# A minibinder for N-(5'-phosphoribosyl)anthranilate isomerase

The target is N-(5'-phosphoribosyl)anthranilate isomerase from Sinorhizobium fredii, an enzyme of tryptophan biosynthesis.

Target sequence: MKMDVKICGLKTAEAVEHAVSLGASHTGFIFFPKSPRNIEPDDAGRLAERIRGRAKIVAVTVDADNDDLDEIVSALKPDILQLHGGEDPERVLTVKAIYGLPVMKALSIREASDLDRIDPYLGIVDRFLFDAKPPAGSELPGGNGVSFDWRLLDALDGSVDYMLSGGLNAENIGEALALTGARAVDTSSGVESAPGVKDLKLMDAFFDAVRRAEAVRPRSGSKT

Starting binder, 64 residues: SFREYVKQLLEYLEKKVKDDPESKKEVERLMRELENPDVDLRELALEVARLLDRYKRKVERRRR

Structure prediction before any mutation:
């Protein structure tokens, strides 16, 4: 029963500490000014120091250039870079080499053909994050509160390491885990009372639902 | 590891530039620098990235 659980879009000490106390494996900090979850690098660094060593610290960016990444990495000292934009495989390789950090690449999924975009990244990214494709007109690549048909992931080779994302919350996580082989999940808006405002009770409910889903899975924690 | 990431980028570039002798020579030099245990890995990675950019511009100009 060793589900990785990432809580993303963290902006306050209260939310960060609560997520880690519930057993979050990863904490996400978003550096994208258009997002209601955006945080300044120095502020994120202060929050990360409260929990360093207790959970992986993830910097989430969208098509950030090297100057932006320099500032973020220096201030946050993340364990992982999550590239959530249109970064191609060459960019992933370059980022990994310049910063010496593993990369999680977010890919937006709506239909089966979207999974074809995995192939150029195989052997290059350290983990995928499968997110729902944003609604028409949204400038946010993630955190839009929408899901995709999780059965699409049945086509994946079992060796593909991924974190399931896209509109996950306490009400739908049981079905998501029943329909997929996911061993890692990510939520942001699904534990918020308003865009960018974490709700501690929604976090409680999310972790409780994940634990209940883990307890009834046909095959338990084989990765340990 | 940091060194393995830089090596991976160099190996990628080596395959990409195999038909351009000038770039191939530069990749070979950077591969030798990577073998130096005292090399500044970040600075080497930046050199590799700049070589990749120069090669991409060279290829783009030939297509115009």
């Amino acid at each position: 029963m060793k589900m990785d659980v990432k809580i993303c879009g963290l902006k306050t000490a209260e939310a960060v500490e609560h997520a880690v106390s519930l057993g979050a494996s990863h904490t996400g900090f978003i550096f994208f000014p258009k997002s209601p979850r955006n945080i300044e690098p120095d502020d994120a660094g202060r929050l990360a120091e409260r929990i360093r060593g207790r959970a992986k610290i993830v910097a989430v960016t969208v098509d950030a250039d090297n100057d932006d990444l320099d500032e973020i990495v220096s201030a946050l000292k993340p364990d992982i870079l999550q590239l959530h934009g249109g970064e191609d495989p060459e960019r992933v390789l370059t980022v990994k080499a310049i910063y010496g950090l593993p990369v999680m690449k977010a890919l937006s999924i709506r239909e089966a053909s979207d999974l074809d975009r995995i192939d150029p990244y195989l052997g290059i990214v350290d983990r995928f994050l499968f997110d729902a494709k944003p609604p028409a007109g949204s400038e946010l690549p993630g955190g839009n509160g929408v899901s995709f048909d999780w059965r699409l992931l049945d086509a994946l080779d079992g060796s593909v390491d991924y974190m399931l994302s896209g509109g996950l919350n306490a009400e739908n996580i049981g079905e998501a885990l029943a329909l997929t082989g996911a061993r890692a999940v990510d939520t942001s808006s699904g534990v918020e009372s308003a865009p960018g405002v974490k709700d501690l009770k929604l976090m409680d409910a999310f972790f409780d639902a994940v634990r209940r889903a883990e307890a009834v899975r046909p095959r338990s924690g084989s990765k340990t | 590891s940091f060194r393995e990431y830089v090596k991976q980028l160099l190996e990628y570039l080596e395959k990409k530039v195999k038909d351009d002798p000038e770039s191939k020579k530069e990749v070979e030099r950077l591969m030798r620098e990577l073998e130096n245990p005292d090399v500044d890995l970040r600075e080497l990675a930046l050199e590799v990235a700049r070589l990749l950019d120069r090669y991409k511009r060279k290829v783009e100009r030939r297509r115009r």

The site centres on a target helix bearing L93, T94, A97, I98 and Y99, followed by a loop from G100 to P102. The target's acidic E90 and D70 border this largely nonpolar surface, which the binder meets with its first and third helices. All structures and binding outcomes here are computed rather than measured.

## Mutant 1: Y5I, L9M, A45F, K56Y

Predicted engagement of the target wanes relative to the starting design. The binder shifts pose: Y5 lies against target K96 and the loop, whereas I5 meets L93, and M9 keeps only target A97. Binder F45 merely grazes A97, and Y56 trades a salt bridge with target E90 for a hydrogen bond to the I98 backbone. Phenylalanine may be too bulky for alanine's place, but no single change can be blamed.

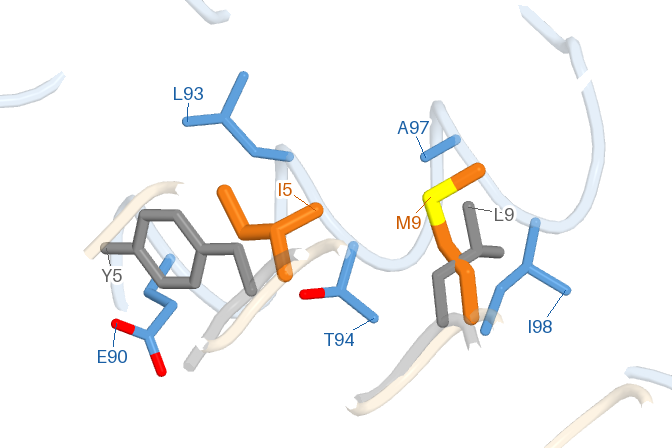
Y5I and L9M, with the old binder overlaid on the new pose, old side chains in gray, new ones in orange, and target E90, L93, T94, A97 and I98 in blue. Only one of the repeated predictions is pictured each time, with dashes for its possible hydrogen bonds; the text goes by what most predictions agree on, which may be fewer bonds.

## Mutant 2: K16T, R42I, A45S

With these changes in place, modelled binding is far worse than for the starting design. No reliable pose emerges. Binder K16 and R42 originally form salt bridges with target E90 and D70, while A45 rests on A97 and I98. Removing both charges and putting a hydroxyl on a nonpolar patch plausibly undermines the fit.

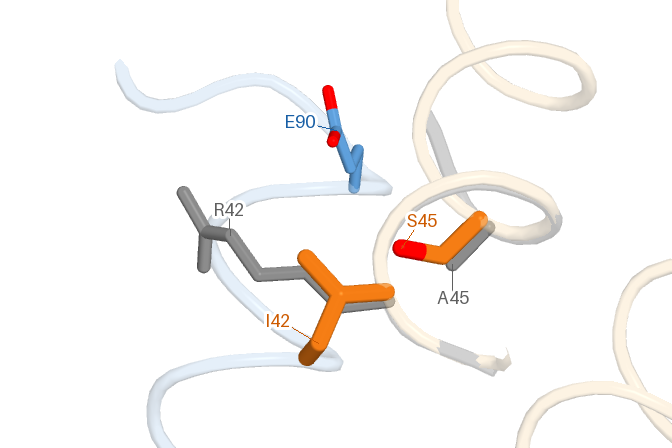
R42I and A45S with target E90, the old binder overlaid on the new pose.

## Mutant 3: Q8M, L9F, K16E, R42Y

This set is predicted to impair binding severely, leaving the binder's placement uncertain. Methionine cannot reproduce the hydrogen bond from binder Q8 to the backbone of target G123, and tyrosine cannot replace R42's salt bridge. K16E also puts an acid where a base pairs with target E90, so repulsion may contribute.

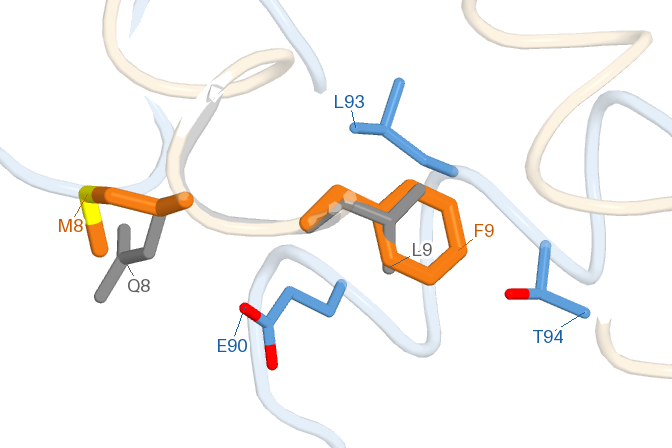
L9F and Q8M with target E90, L93 and T94, the old binder overlaid on the new pose.

## Mutant 4: N36D, L46K

This binder is a weaker predicted hit than the starting design. Its loop position 36 makes no lasting target contact either way, and K46 touches target I98 as leucine does. Elsewhere, binder R42 loses its bridge to D70, while F2 and Y5 gain target A97 but release Y99 and P102, respectively. The cost may lie in these indirect shifts.

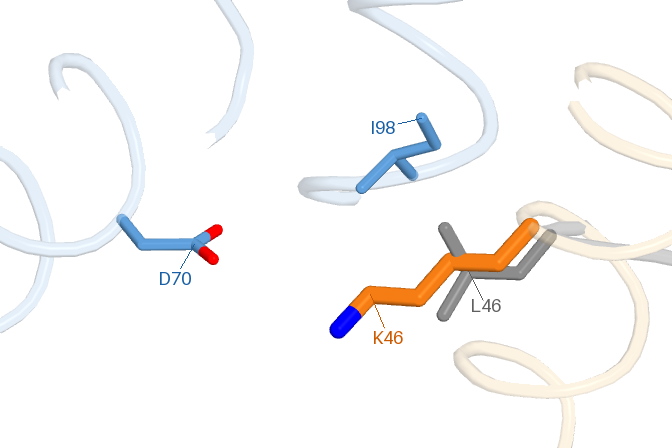
L46K with target D70 and I98.

## Mutant 5: L9Y, E14L, L30M, L46R

Computed engagement intensifies, and this becomes the best design so far, with all four changes carried forward. Binder Y9 keeps leucine's contacts with target L93, T94 and A97 and adds a hydrogen bond to T94. Binder R46 still lies against I98 and takes over the D70 salt bridge from R42; arginine's long stem and charged tip suit both roles. Positions 14 and 30 make no steady target contact, so the interface changes are the likelier causes, though none is isolated.

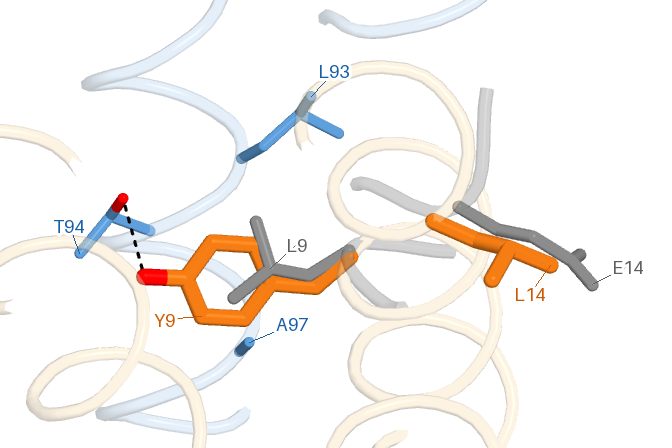
L9Y and E14L with target L93, T94 and A97.

## Mutant 6: A49E, R64Q

With this pair in place, the target is predicted to be engaged about as well as by the best design so far. Binder A49 only brushes target T94 and I98, whereas E49 packs against both, hydrogen bonds to N66 and forms a salt bridge with R91. Position 64 stays off the interface. The cost of stripping water from glutamate may offset the new contacts, and the pair is not kept.

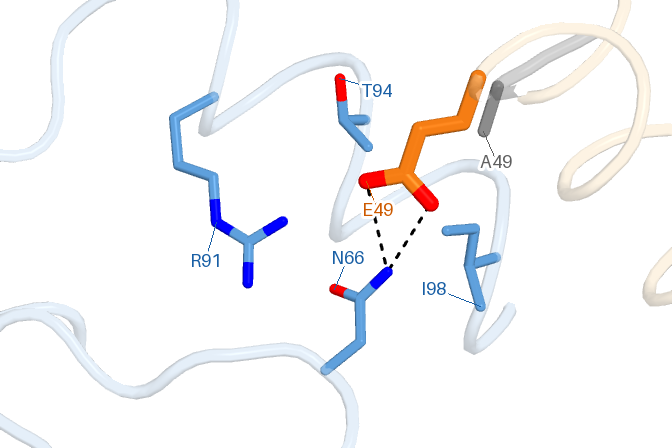
A49E with target N66, R91, T94 and I98.

## Mutant 7: F2H, Y9F, A45G, R46K

These changes are expected to make little difference to binding and are not adopted. Binder H2 keeps phenylalanine's contacts with target Y99 and G100 and adds hydrogen bonds to the backbone of A97 and I98. Against that, F9 loses the bond to target T94, and G45 scarcely reaches A97 and I98. K46 preserves arginine's contacts. Gains and losses may cancel.

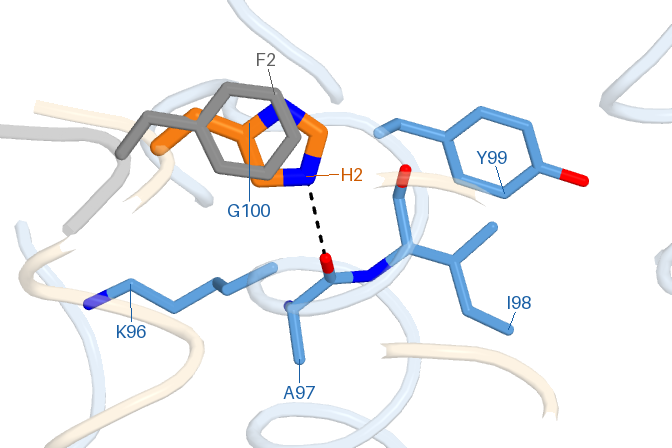
F2H with target K96, A97, I98, Y99 and G100.

## Mutant 8: F2H, Y9F

The binder with just this pair is a slightly stronger predicted hit and becomes the best design so far. H2 again bonds to the target backbone at the helix end, where carbonyls often lack partners. F9 keeps its packing without the T94 bond, and binder R42 settles against target I98 and Y99. Comparison with mutant 7 suggests that A45G and R46K together carry a small cost, perhaps through the loss of alanine's methyl group.

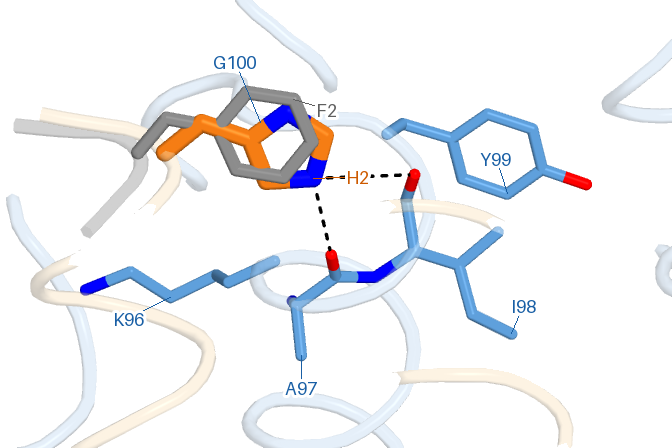
F2H with the target stretch from K96 to G100.

## Mutant 9: F9D, R42I, L52E

Predicted engagement falls far below that of the best design so far, and no dependable pose remains. Aspartate puts a charge where binder F9 covers target L93, T94 and A97, and glutamate replaces a leucine lying against the target's acidic E90. Charge burial and repulsion are both plausible penalties. R42I may also disturb packing on target I98 and Y99.

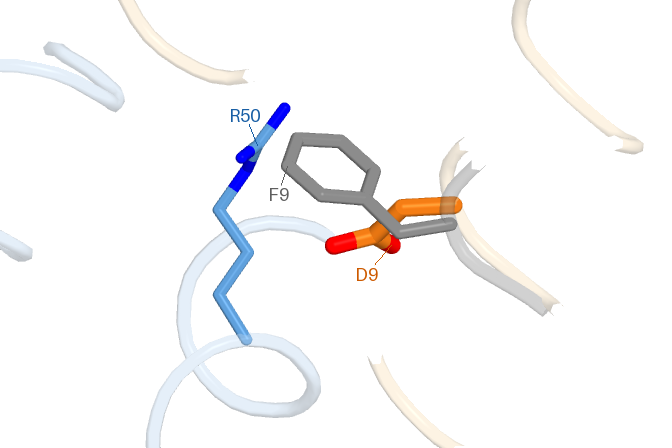
F9D with target R50, the old binder overlaid on the new pose.

## Mutant 10: L41H, R46I

With these changes, modelled binding roughly matches the best design so far, which stays as it is. Binder position 41 skims target A97 in either form. I46 gives up the D70 salt bridge but holds I98, while binder Q8 gains a hydrogen bond to target K96 and Y12 reaches I124. The bridge appears dispensable, at least with these other contacts present.

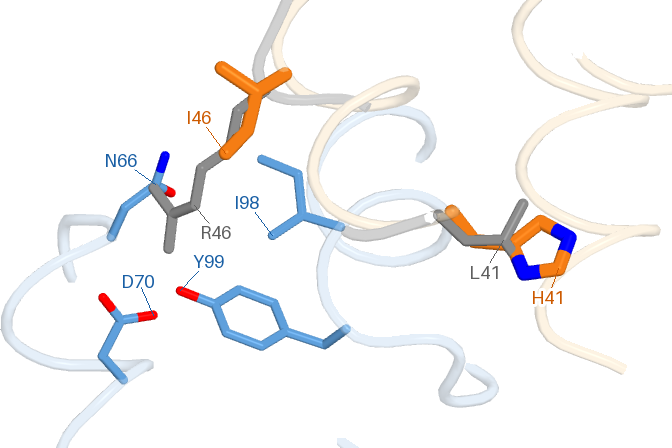
R46I and L41H with target N66, D70, I98 and Y99.

## Mutant 11: Y12I, K16Y

This pair is predicted to impair binding. Binder I12 keeps target L93 but loses tyrosine's hydrogen bond and packing with E90. Y16 touches and hydrogen bonds to E90, but cannot make lysine's salt bridge. Both changes affect the same target carboxylate, suggesting that its polar partners matter.

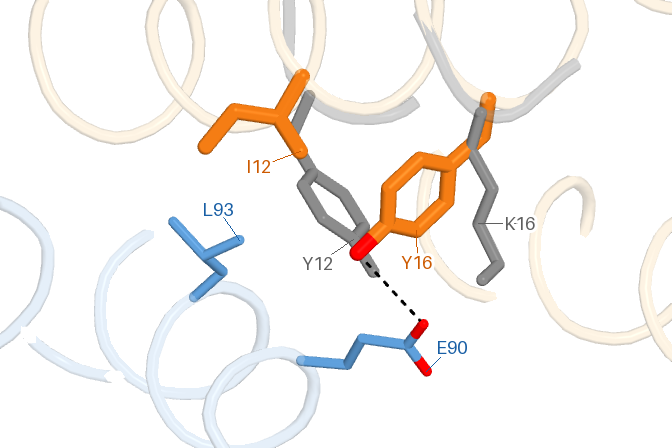
Y12I and K16Y with target E90 and L93.

## Mutant 12: Y5N, A45V, R46N

This binder is a weaker computed hit than the best design so far. Its N5 hydrogen bonds to the backbone of target K96 and L101 but loses the ring's packing on G100 and L101. V45 keeps alanine's partners, while N46 holds neither target D70 nor I98. The new hydrogen bonds apparently do not repay the lost contacts.

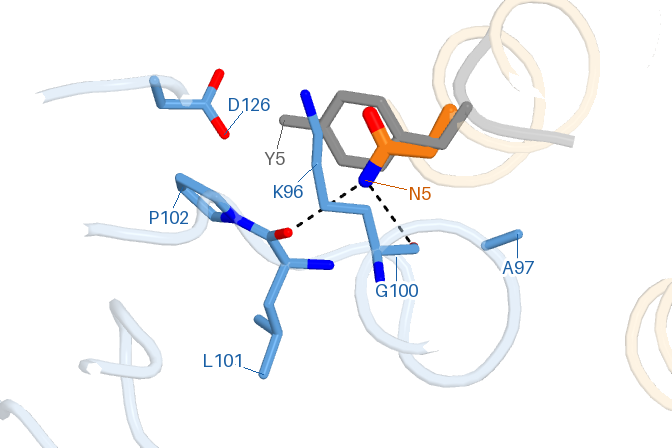
Y5N with target K96, A97, G100, L101, P102 and D126.

## Mutant 13: K25R, R46Y, L51A, K56R

Predicted engagement persists essentially unchanged, so this set is not kept. Binder Y46 retains target I98, and the D70 salt bridge passes back to binder R42. R56 pairs with target D88 as well as E90, while positions 25 and 51 make no steady contact. The main interactions survive, which may explain the tie.

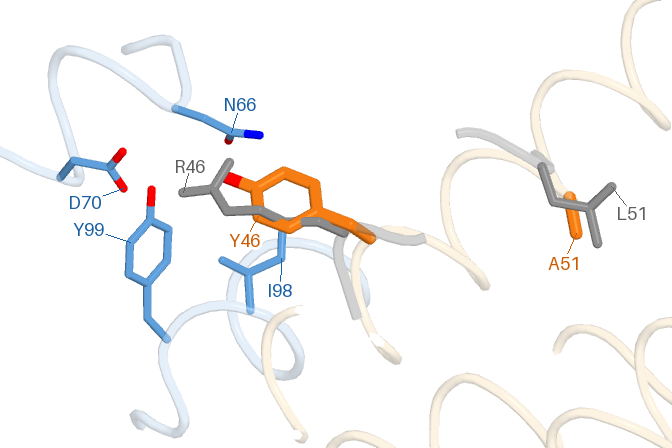
R46Y and L51A with target N66, D70, I98 and Y99.

## Mutant 14: F9Y, K25R, A49E

These changes are predicted to improve binding slightly over the best design so far, and they are kept. Binder Y9 recovers its hydrogen bond to target T94. E49 reaches target N66 and R91 and packs against T94, which alanine hardly touches, while R25 stays off the interface. The polar contacts may add up, but A49E also features in the tie of mutant 6, and no change earns the credit alone.

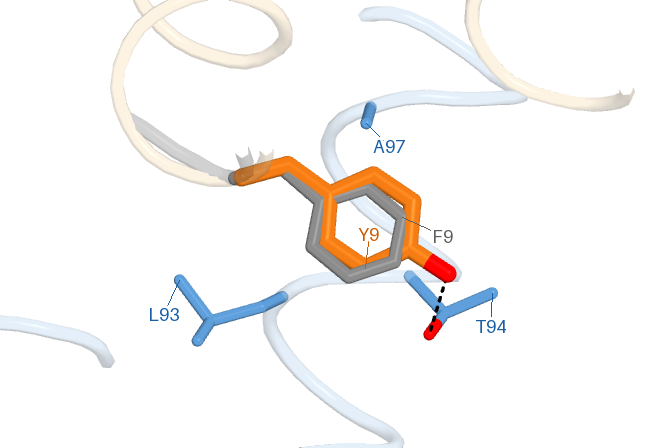
F9Y with target L93, T94 and A97.

## The final design

Mutant 14 is the best overall, with a confidently modelled interface and far better predicted binding than the start. It carries F2H, L9Y, E14L, K25R, L30M, L46R and A49E.

Final sequence: SHREYVKQYLEYLLKKVKDDPESKREVERMMRELENPDVDLRELAREVERLLDRYKRKVERRRR

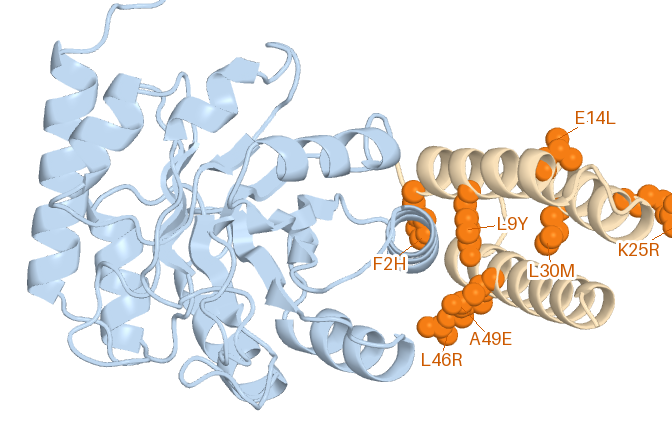
The final complex, with the target in pale blue, the binder in pale orange and side chains that differ from the start as orange spheres.

## What this target wants from a binder

The predictions favor a nonpolar centre with matched polar edges, although grouped changes make each position's role an inference. On the binder's first helix, they favor tyrosine at 5 against the target loop and tyrosine or phenylalanine at 9 over target L93, T94 and A97. Histidine at 2 suits the target's helix end, and binder Y12 and K16 serve target E90.

On the third helix, they favor alanine at 45 and a side chain at 46 that reaches target I98, such as arginine, isoleucine or tyrosine. Arginine at 42 is worth keeping, since every mutant that replaces it loses a reliable pose. Lysine or arginine at 56 complements target E90, and glutamate fits at 49, facing target R91.

The predictions disfavor combinations that put acids on the nonpolar patch or beside target E90, remove E90's polar partners, or give up the ring at binder position 5.